The target was a regulatory subunit of serine/threonine protein phosphatase 2A, or a portion of one, with this sequence: MAYCVVQFLEKDPTLTEPVILSLLKFWPKVHSPKEVMFLNEFEEILDVIEPAEFQKVMVPLFRQLARCVSSPHFQVAERALYYWNNEYIMSLISDNAAVILPIMFPALYRNSKNHWNKTIHGLIYNALKLFMEINQRLFDECSQNFNRERDEESAKQNGKLTKWALIESKARENPQV

The site was a largely helical surface with hydrophobic side chains flanked by charged ones. The starting design was a 79-residue minibinder: SSSSSGSSGRRRILDRMREIIRRRFLKAVDKMFAVMSAMSDDDDEEDEEILRRYRREFNRIEREIKELKSELDEVDAAD

Folding the sequences together gives this model.
């Protein structure tokens, strides 16, 4: 099936963007093992994609890939992480690192700390290692941004808890008869 | 020198037909991905028949594009 579509994209690369947008449109909306089949199709398209067409779709594509890395279905996360073993895909990532790596970093870094599956953990560290080898400065910037956002979220939650405690205290001072 | 009105008219018609065929291809792709999203994990003959139908449609589209390209090459060679 995908072989027929891939042959058309090789002959007419201007069809690439609408085909990829169609794949993303029908992508399972909740996490599902079925996503492995979509990841297979997506890699087959990427294997033949022209770099200019890749740039048109890389943002929504890698946002979807990041969601797959965070999937509770280990088969989906594993399949998504194997993209980092594809030499051509890695060349596309390297050439567009300033856009792609910040999209992928939160999913990779957050899941590196969870240790729920030894195979997934190893694949995540390989992806982070390759990320750092491509651009260490960008890696450090993404890490600092991730830590800052985590700290801001913690401060926001603490403020909410303080507000609720104050409201409860005032309610006790003014009871209904 | 550049005055073949028949060639210009034929080229415009062929370009329109190319656009129609491209839209047919994209509609078939949409339907294929919709089926993939709805498919069960079971290996059944209904799923296989659906896949064969889409393979036949893509083969028809490929033949039409090949014929259209041949006609466009004829128009370009006449220039």
């Amino acid at each position: 099936m995908a072989y027929c579509v891939v042959q058309f994209l090789e002959k007419d690369p201007t069809l690439t963007e609408p085909v990829i947008l169609s794949l993303l449109k029908f992508w399972p909306k909740v996490h599902s093992p079925k996503e492995v089949m979509f990841l297979n199709e997506f890699e087959e398209i990427l294997d033949v994609i022209e770099p200019a067409e890749f740039q048109k779709v890389m943002v929504p594509l890698f946002r979807q890939l990041a969601r797959c890395v965070s999937s509770p279905h280990f088969q989906v996360a594993e399949r998504a992480l194997y993209y980092w073993n594809n030499e051509y895909i890695m060349s596309l990532i390297s050439d567009n690192a300033a856009v792609i790596l910040p999209i992928m970093f939160p999913a990779l870094y957050r899941n590196s700390k969870n240790h729920w599956n030894k195979t997934i953990h190893g694949l995540i560290y390989n992806a982070l290692k390759l990320f750092m080898e491509i651009n260490q400065r960008l890696f450090d910037e993404c890490s600092q941004n991730f830590n800052r956002e985590r700290d801001e979220e913690s401060a926001k939650q603490n403020g909410k808890l303080t507000k609720w405690a104050l409201i409860e205290s005032k309610a006790r001072e003014n009871p209904q008869v | 020198s550049s005055s073949s009105s028949g060639s210009s008219g034929r080229r415009r018609i062929l370009d329109r037909m190319r656009e129609i065929i491209r839209r047919r291809f994209l509609k078939a792709v949409d339907k294929m991905f919709a089926v993939m999203s709805a498919m069960s994990d079971d290996d059944d003959e209904e799923d296989e028949e659906i896949l064969r139908r889409y393979r036949r449609e893509f083969n028809r589209i490929e033949r039409e594009i090949k014929e259209l390209k041949s006609e466009l090459d004829e128009v370009d060679a006449a220039d």

Binder helix 1 laid F25 against target F8, L15 and V19, and F33 against target V19, S22, L23 and F26. Helix 2 contacted target M1, C4, V5 and F8.

All structures and effects on binding reported here were computed rather than measured. Each design was made from, and compared with, the best design so far, called the baseline. Mutations always refer to the binder.

## Design 1

R22V+D30E+A38L was evaluated and predicted to bind more weakly than the baseline. V22 lost the salt bridge to target D12 and the hydrogen bond to T14. E30 exchanged a hydrogen bond to target S22 for a salt bridge to K25, while L38 only grazed target K34. Binder S37 also lost its hydrogen bond to the target F26 backbone, so the polar losses may have outweighed the gain.

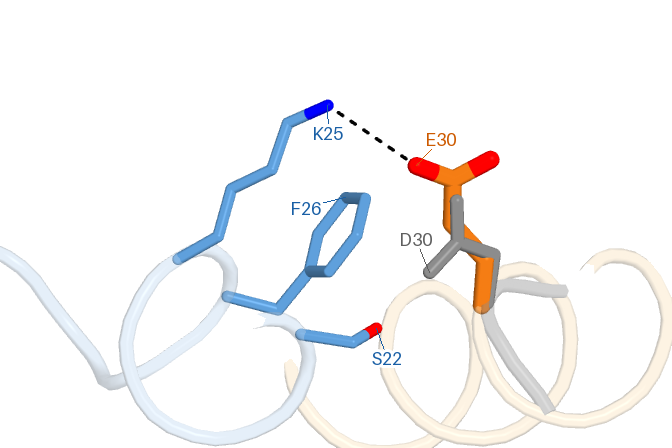
D30E beside target S22, K25 and F26, with the old side chain gray, the new one orange and target residues blue. Here and below, any dashes link polar atoms that lie close in one sampled model; the text counts only contacts that most of the models share.

## Design 2

In models of the complex, the R22Q+F25V+F33V variant bound far less favorably than the baseline. It could not be placed reliably on the target. Valine probably could not cover the hydrophobic surface that the two phenylalanines had occupied, although their effects were not separated from that of R22Q.

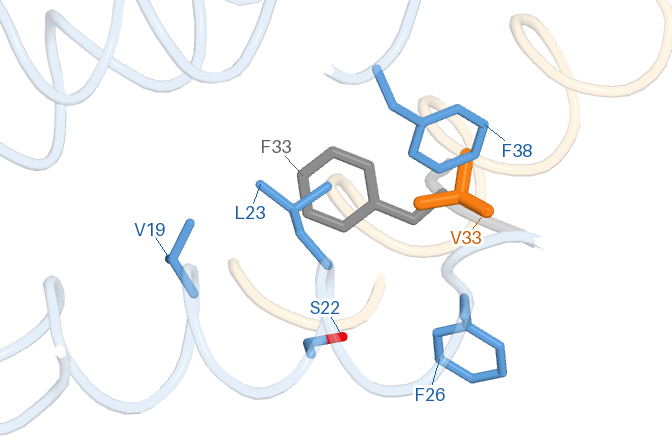
F33V with target V19, S22, L23, F26 and F38.

## Design 3

R22L+F58V+E62D was expected to leave binding about unchanged and was not retained. L22 gave up the polar bonds to target D12 and T14 but reached F8. The smaller V58 touched only target C4, and D62 traded packing on target F8 for a salt bridge to K11. Gains and losses may have balanced, and the salt bridge to target D12 appeared dispensable here.

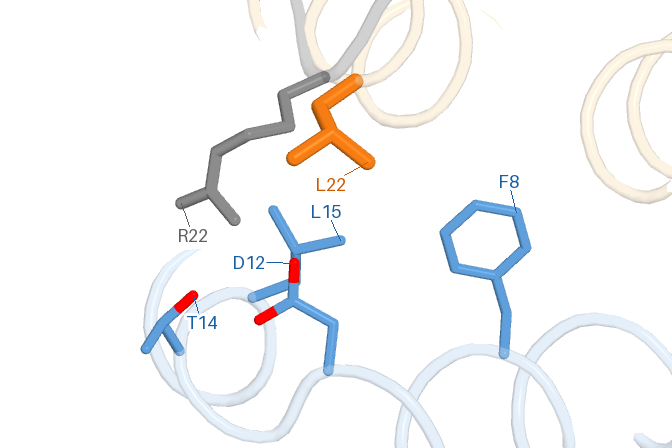
R22L near target F8, D12, T14 and L15.

## Design 4

Against the target, the V29A+D30A+S37R+E62T form was predicted to perform worse than the baseline. A29 no longer reached target V19, A30 lost the hydrogen bond to target S22, and T62 scarcely met target F8. R37 lay against target F26 and F38 but lacked the hydrogen bond to the F26 backbone. Shortening several side chains together plausibly thinned the interface.

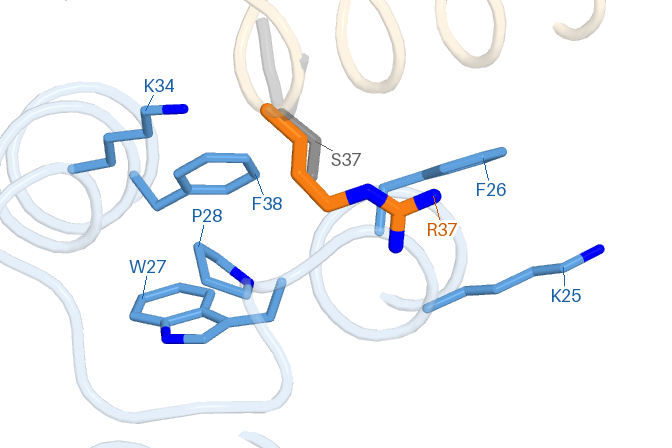
S37R among target F26, P28, K34 and F38.

## Design 5

According to the prediction, R22E+F25R+F58L made the binder far worse at holding the target. E22 put a negative charge beside target D12. R25 took over the salt bridge but brought its charge against target F8 and L15 and lost V19. L58 left target M1, C4 and V5 for F8. Repulsion and poorer hydrophobic burial probably both contributed.

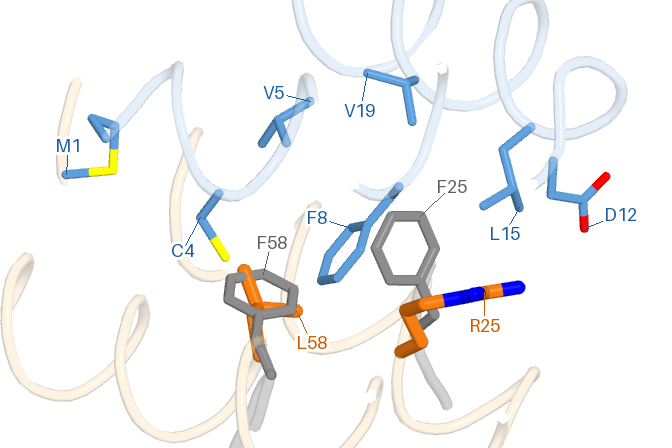
F25R+F58L with target M1, C4, V5, F8, D12, L15 and V19.

## Design 6

Carrying D30A+S37R+F58Y, the binder was greatly improved in predicted binding and became the baseline. A30 and R37 rested on target F26 without their predecessors' hydrogen bonds, while Y58, which adds a hydroxyl to the ring, hydrogen-bonded to the target M1 backbone. The binder shifted, bringing F25 onto target L9, and I65 and K66 onto target C4. Design 4 had shared D30A+S37R, so that pair did not guarantee a gain, but F58Y was not tested alone.

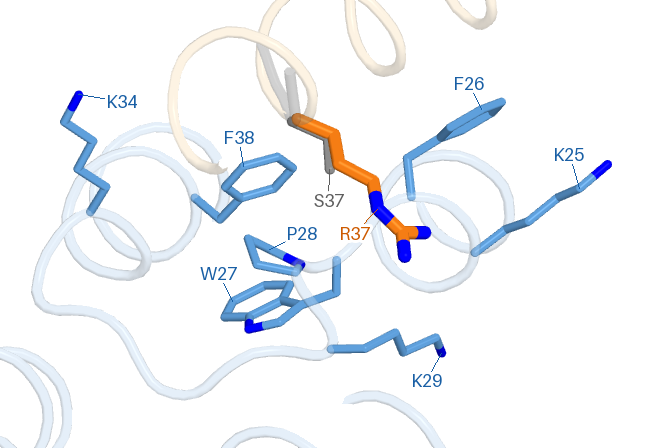
S37R beside target F26, W27, P28, K34 and F38.

## Design 7

L26M+A30Y+S40Y+K69Q was evaluated as having weaker predicted binding than the baseline. M26 added target V19, Y30 added target K25, and Y40 added target M37 and a backbone hydrogen bond to K34. However, Q69 lost target K11 and binder F25 lost target L9. The contacts did not clearly explain the decline.

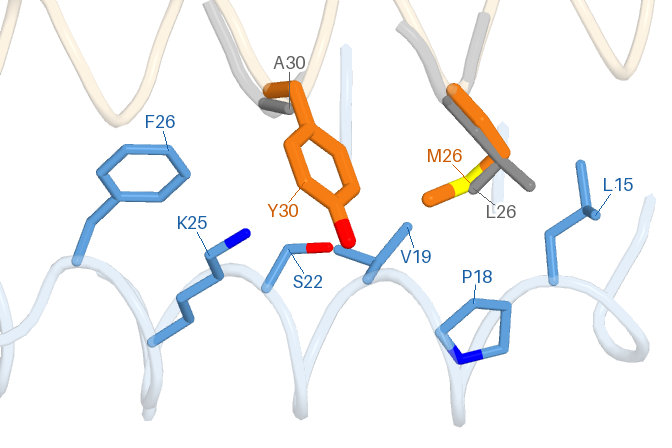
L26M+A30Y with target L15, P18, V19, K25 and F26.

## Design 8

In the modelled complex, the R22S+D43W+K69D variant bound far less favorably than the baseline, and no dependable binding geometry emerged. Serine could not preserve the salt bridge to target D12, and aspartate probably could not replace the long lysine that had lain across target Q7, F8 and K11. Binder loop residue D43 had made no stable contact.

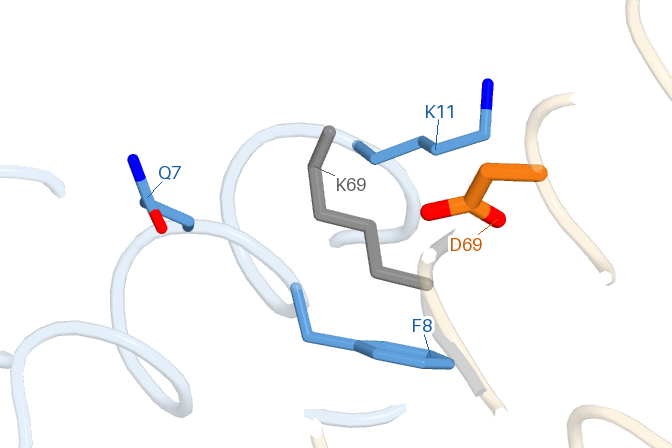
K69D laid onto the earlier design's pose, near target Q7, F8 and K11.

## Design 9

R22K+F25L+F33L+E62Q was expected to weaken binding greatly. K22 preserved the salt bridge to target D12, and Q62 hydrogen-bonded to the target M1 backbone. However, L25 retained only target F8, and binder positions 25, 29 and 33 all lost target V19. Leucine, although hydrophobic, seemed too small to substitute for both rings.

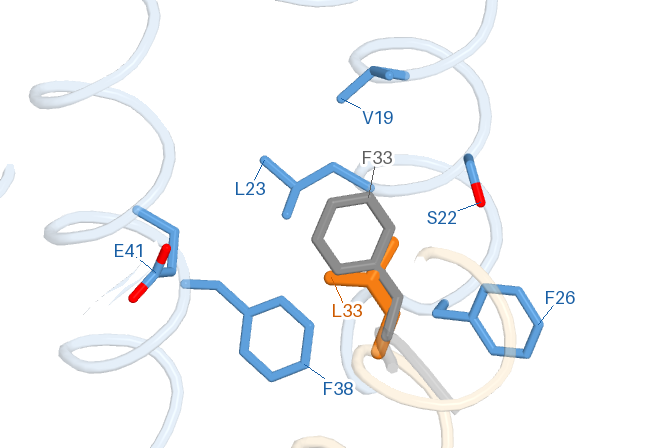
F33L with target V19, S22, L23 and F26.

## Design 10

The R37Q+Y58F+K69T form was predicted to perform about on a par with the baseline, which was kept. Q37 hydrogen-bonded to the target F26 backbone, F58 still touched target M1 without its hydrogen bond, and T69 retained only target K11. The tyrosine hydroxyl thus appeared inessential here, possibly offset by new contacts, including binder I21 on target F8.

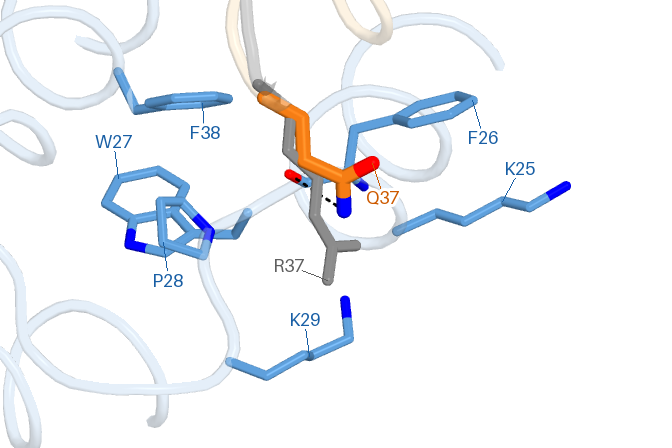
R37Q beside target K25, F26, W27 and P28.

## Design 11

According to the prediction, R22F+M32Y+I65P left the binder far worse at holding the target, with its placement uncertain. F22 removed the charge paired with target D12, and Y32 introduced a bulky ring where methionine had brushed target A2 and V5. P65 replaced a residue touching target C4 and, lacking a backbone amide hydrogen, may have disrupted helix 2.

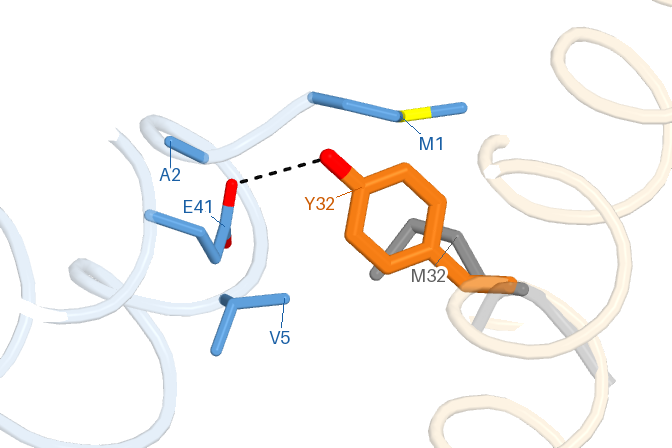
M32Y near target M1, A2, V5 and E41.

## Design 12

Carrying F25I+M36I+L72Y, the binder was greatly impaired in computed binding. I36 added target M37 and Y72 gained a hydrogen bond to target D12, but I25 lost target L9, L15 and V19. Helix 2 also shed contacts with target C4 and K11. Loss of the F25 ring was the likeliest cause, consistent with earlier designs that replaced it.

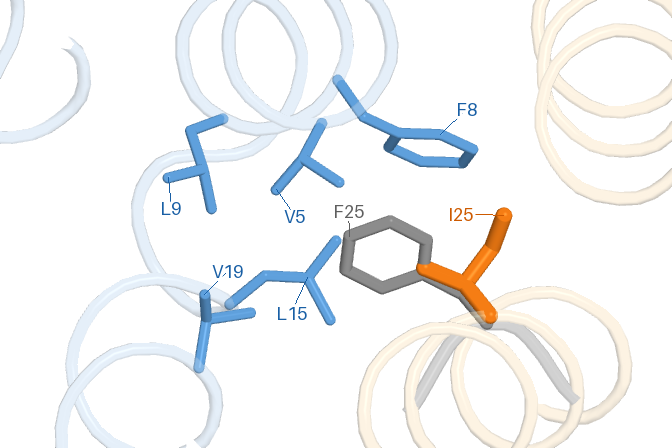
F25I among target V5, F8, L9, L15 and V19.

## Design 13

Evaluation of A30P+R37Q+K66Q+S70A predicted weaker binding than the baseline. P30 still touched target F26, whose backbone gained a hydrogen bond from binder Q37. Q66 largely withdrew from target C4, and position 70 stayed off the interface. These modest changes explained little, but proline may have strained helix 1.

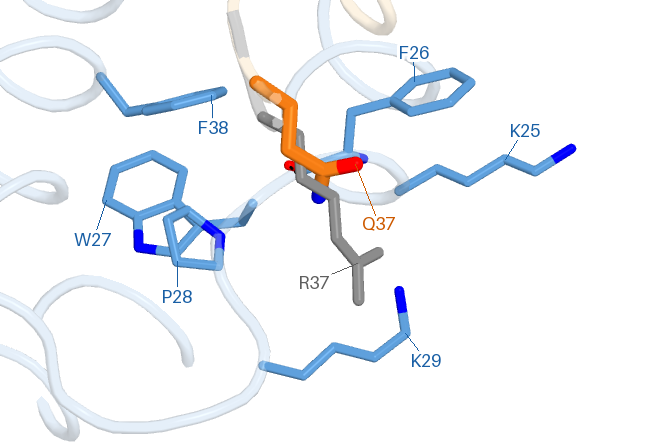
R37Q with target F26, W27, P28 and F38.

## Design 14

When modelled with the target, the F25N+A30L+M36R+R37K variant bound far less favorably than the baseline and had no reliable orientation. Polar N25 and charged R36 replaced hydrophobic residues that had covered target F8, L9, L15, V19 and F38, probably a poor match for that surface. Any effects of L30 and K37 near target F26 could not be separated.

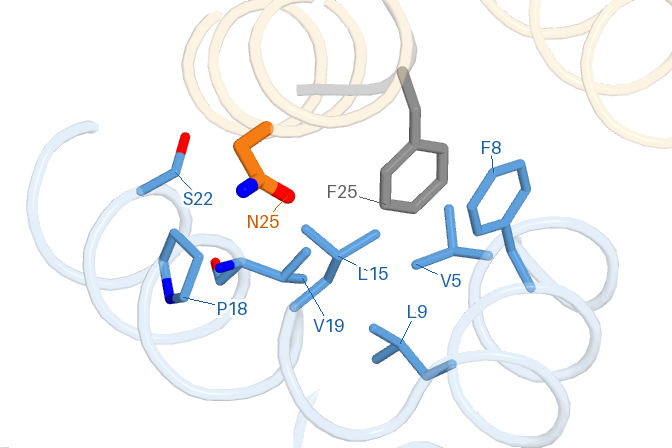
F25N laid onto the earlier design's pose, near target F8, L9, L15 and V19.

## Design 15

I20T+R22K+S40A+K69I was expected to strengthen binding, and this design became the baseline. I69 lay against target C4, F8 and K11, plausibly improving burial while removing a positive charge beside a target lysine. Binder I21 gained target F8, and binder F25 and V29 gained target V5. K22 kept the salt bridge to target D12, A40 made only glancing contacts, and T20 made none steadily. Binder D76 lost its salt bridge to target K11. No single mutation could be credited.

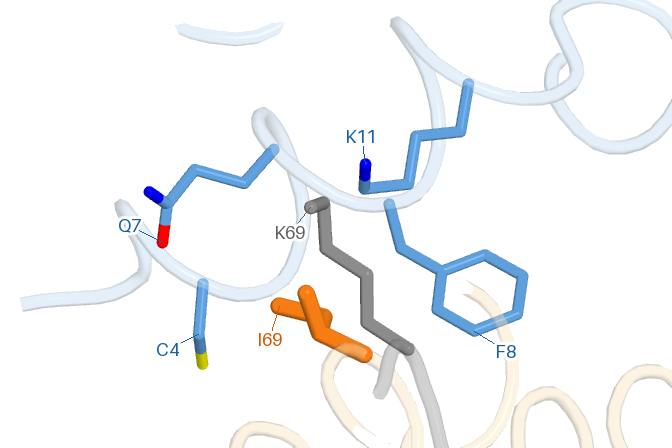
K69I with target C4, Q7, F8 and K11.

## Design 16

Against the target, the I21M+A40E+I65M form was predicted to perform far worse than the baseline. E40 hydrogen-bonded to target S32 and the backbone of K34 and E35, and M65 added target V5. However, M21 loosened from target F8, and binder F25 and V29 lost target L9 and V5, respectively. The new bonds may not have repaid the disturbed packing and the cost of removing water from glutamate.

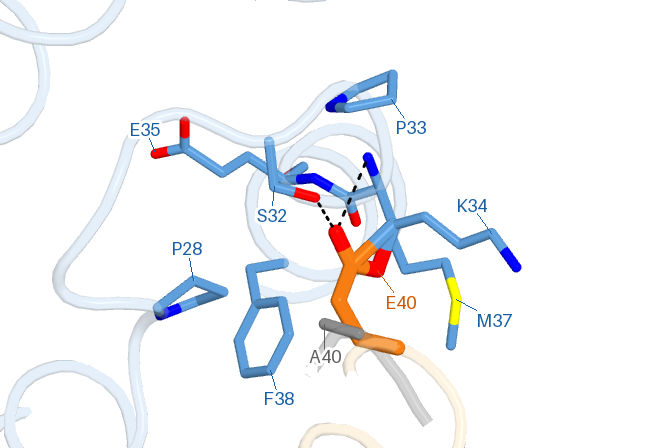
A40E beside target P28, S32, K34 and E35.

## Design 17

According to the prediction, T20V+K22R+E62S+A78L made the binder about as good at holding the target as the baseline, which stood. R22 maintained the salt bridge to target D12, suggesting that either basic residue suited this position. S62 only skimmed target C4, and positions 20 and 78 had no persistent contacts.

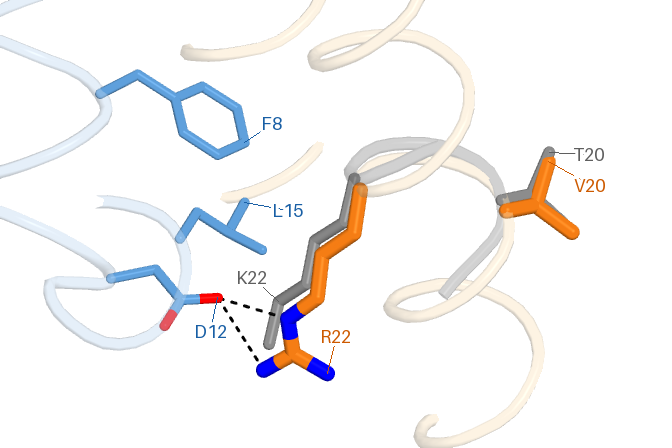
K22R+T20V with target F8, D12 and L15.

## Design 18

Carrying V29A+K31Q+M32L+I69T, the binder was essentially unchanged in predicted binding, and the mutations were not kept. A29 lost target V5 and V19, T69 lost target C4 and F8, and Q31 remained off the interface. L32 gained target A2 and binder A40 gained target K34, but the contacts did not fully explain why the losses were tolerated.

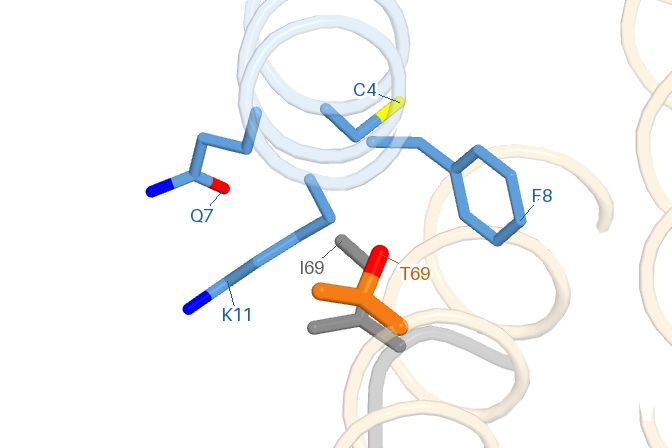
I69T near target C4, Q7, F8 and K11.

## Final design

Design 15 was the best overall, with far better predicted binding than the start and a confidently modelled interface. It combined D30A+S37R+F58Y with I20T+R22K+S40A+K69I: SSSSSGSSGRRRILDRMRETIKRRFLKAVAKMFAVMRAMADDDDEEDEEILRRYRREYNRIEREIKELISELDEVDAAD

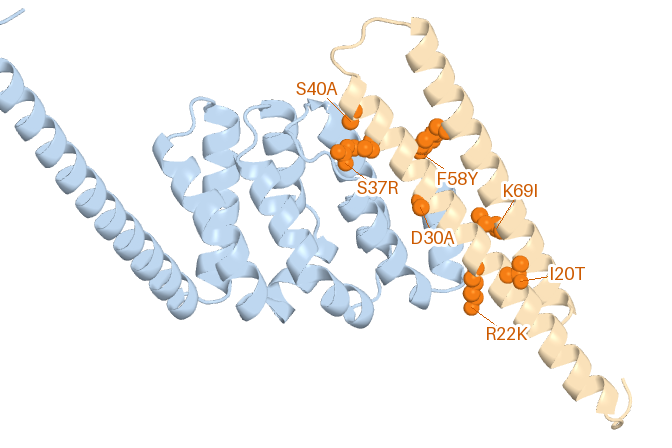
The final complex, with the target pale blue, the binder pale orange and side chains that differ from the start as orange spheres.

## What the predictions favored

The predictions favored two aromatic anchors on binder helix 1: F25 over target V5, F8, L9, L15 and V19, and F33 over target V19, S22, L23, F26 and E41. Every design replacing F25 fared far worse, even with leucine or isoleucine, though all carried other mutations. The evidence for F33 was weaker because it changed only alongside F25.

Around these anchors, the best model placed binder M36 on target M37 and F38, and binder R37 along target F26 and P28, with hydrogen bonds to the target backbone. Binder I21, I69 and L72 gave target F8 a hydrophobic cover, although threonine was tolerated at 69. Lysine or arginine at binder position 22 complemented target D12, with leucine accepted in one combination. Alanine at 30 and tyrosine at 58 accompanied the largest gain, though phenylalanine at 58 was also tolerated.

The predictions disfavored designs with smaller or polar anchors, an acidic residue beside target D12, or proline within either helix. Extra contacts at the edge of the site did not rescue designs in which binder position 25 lost part of its packing.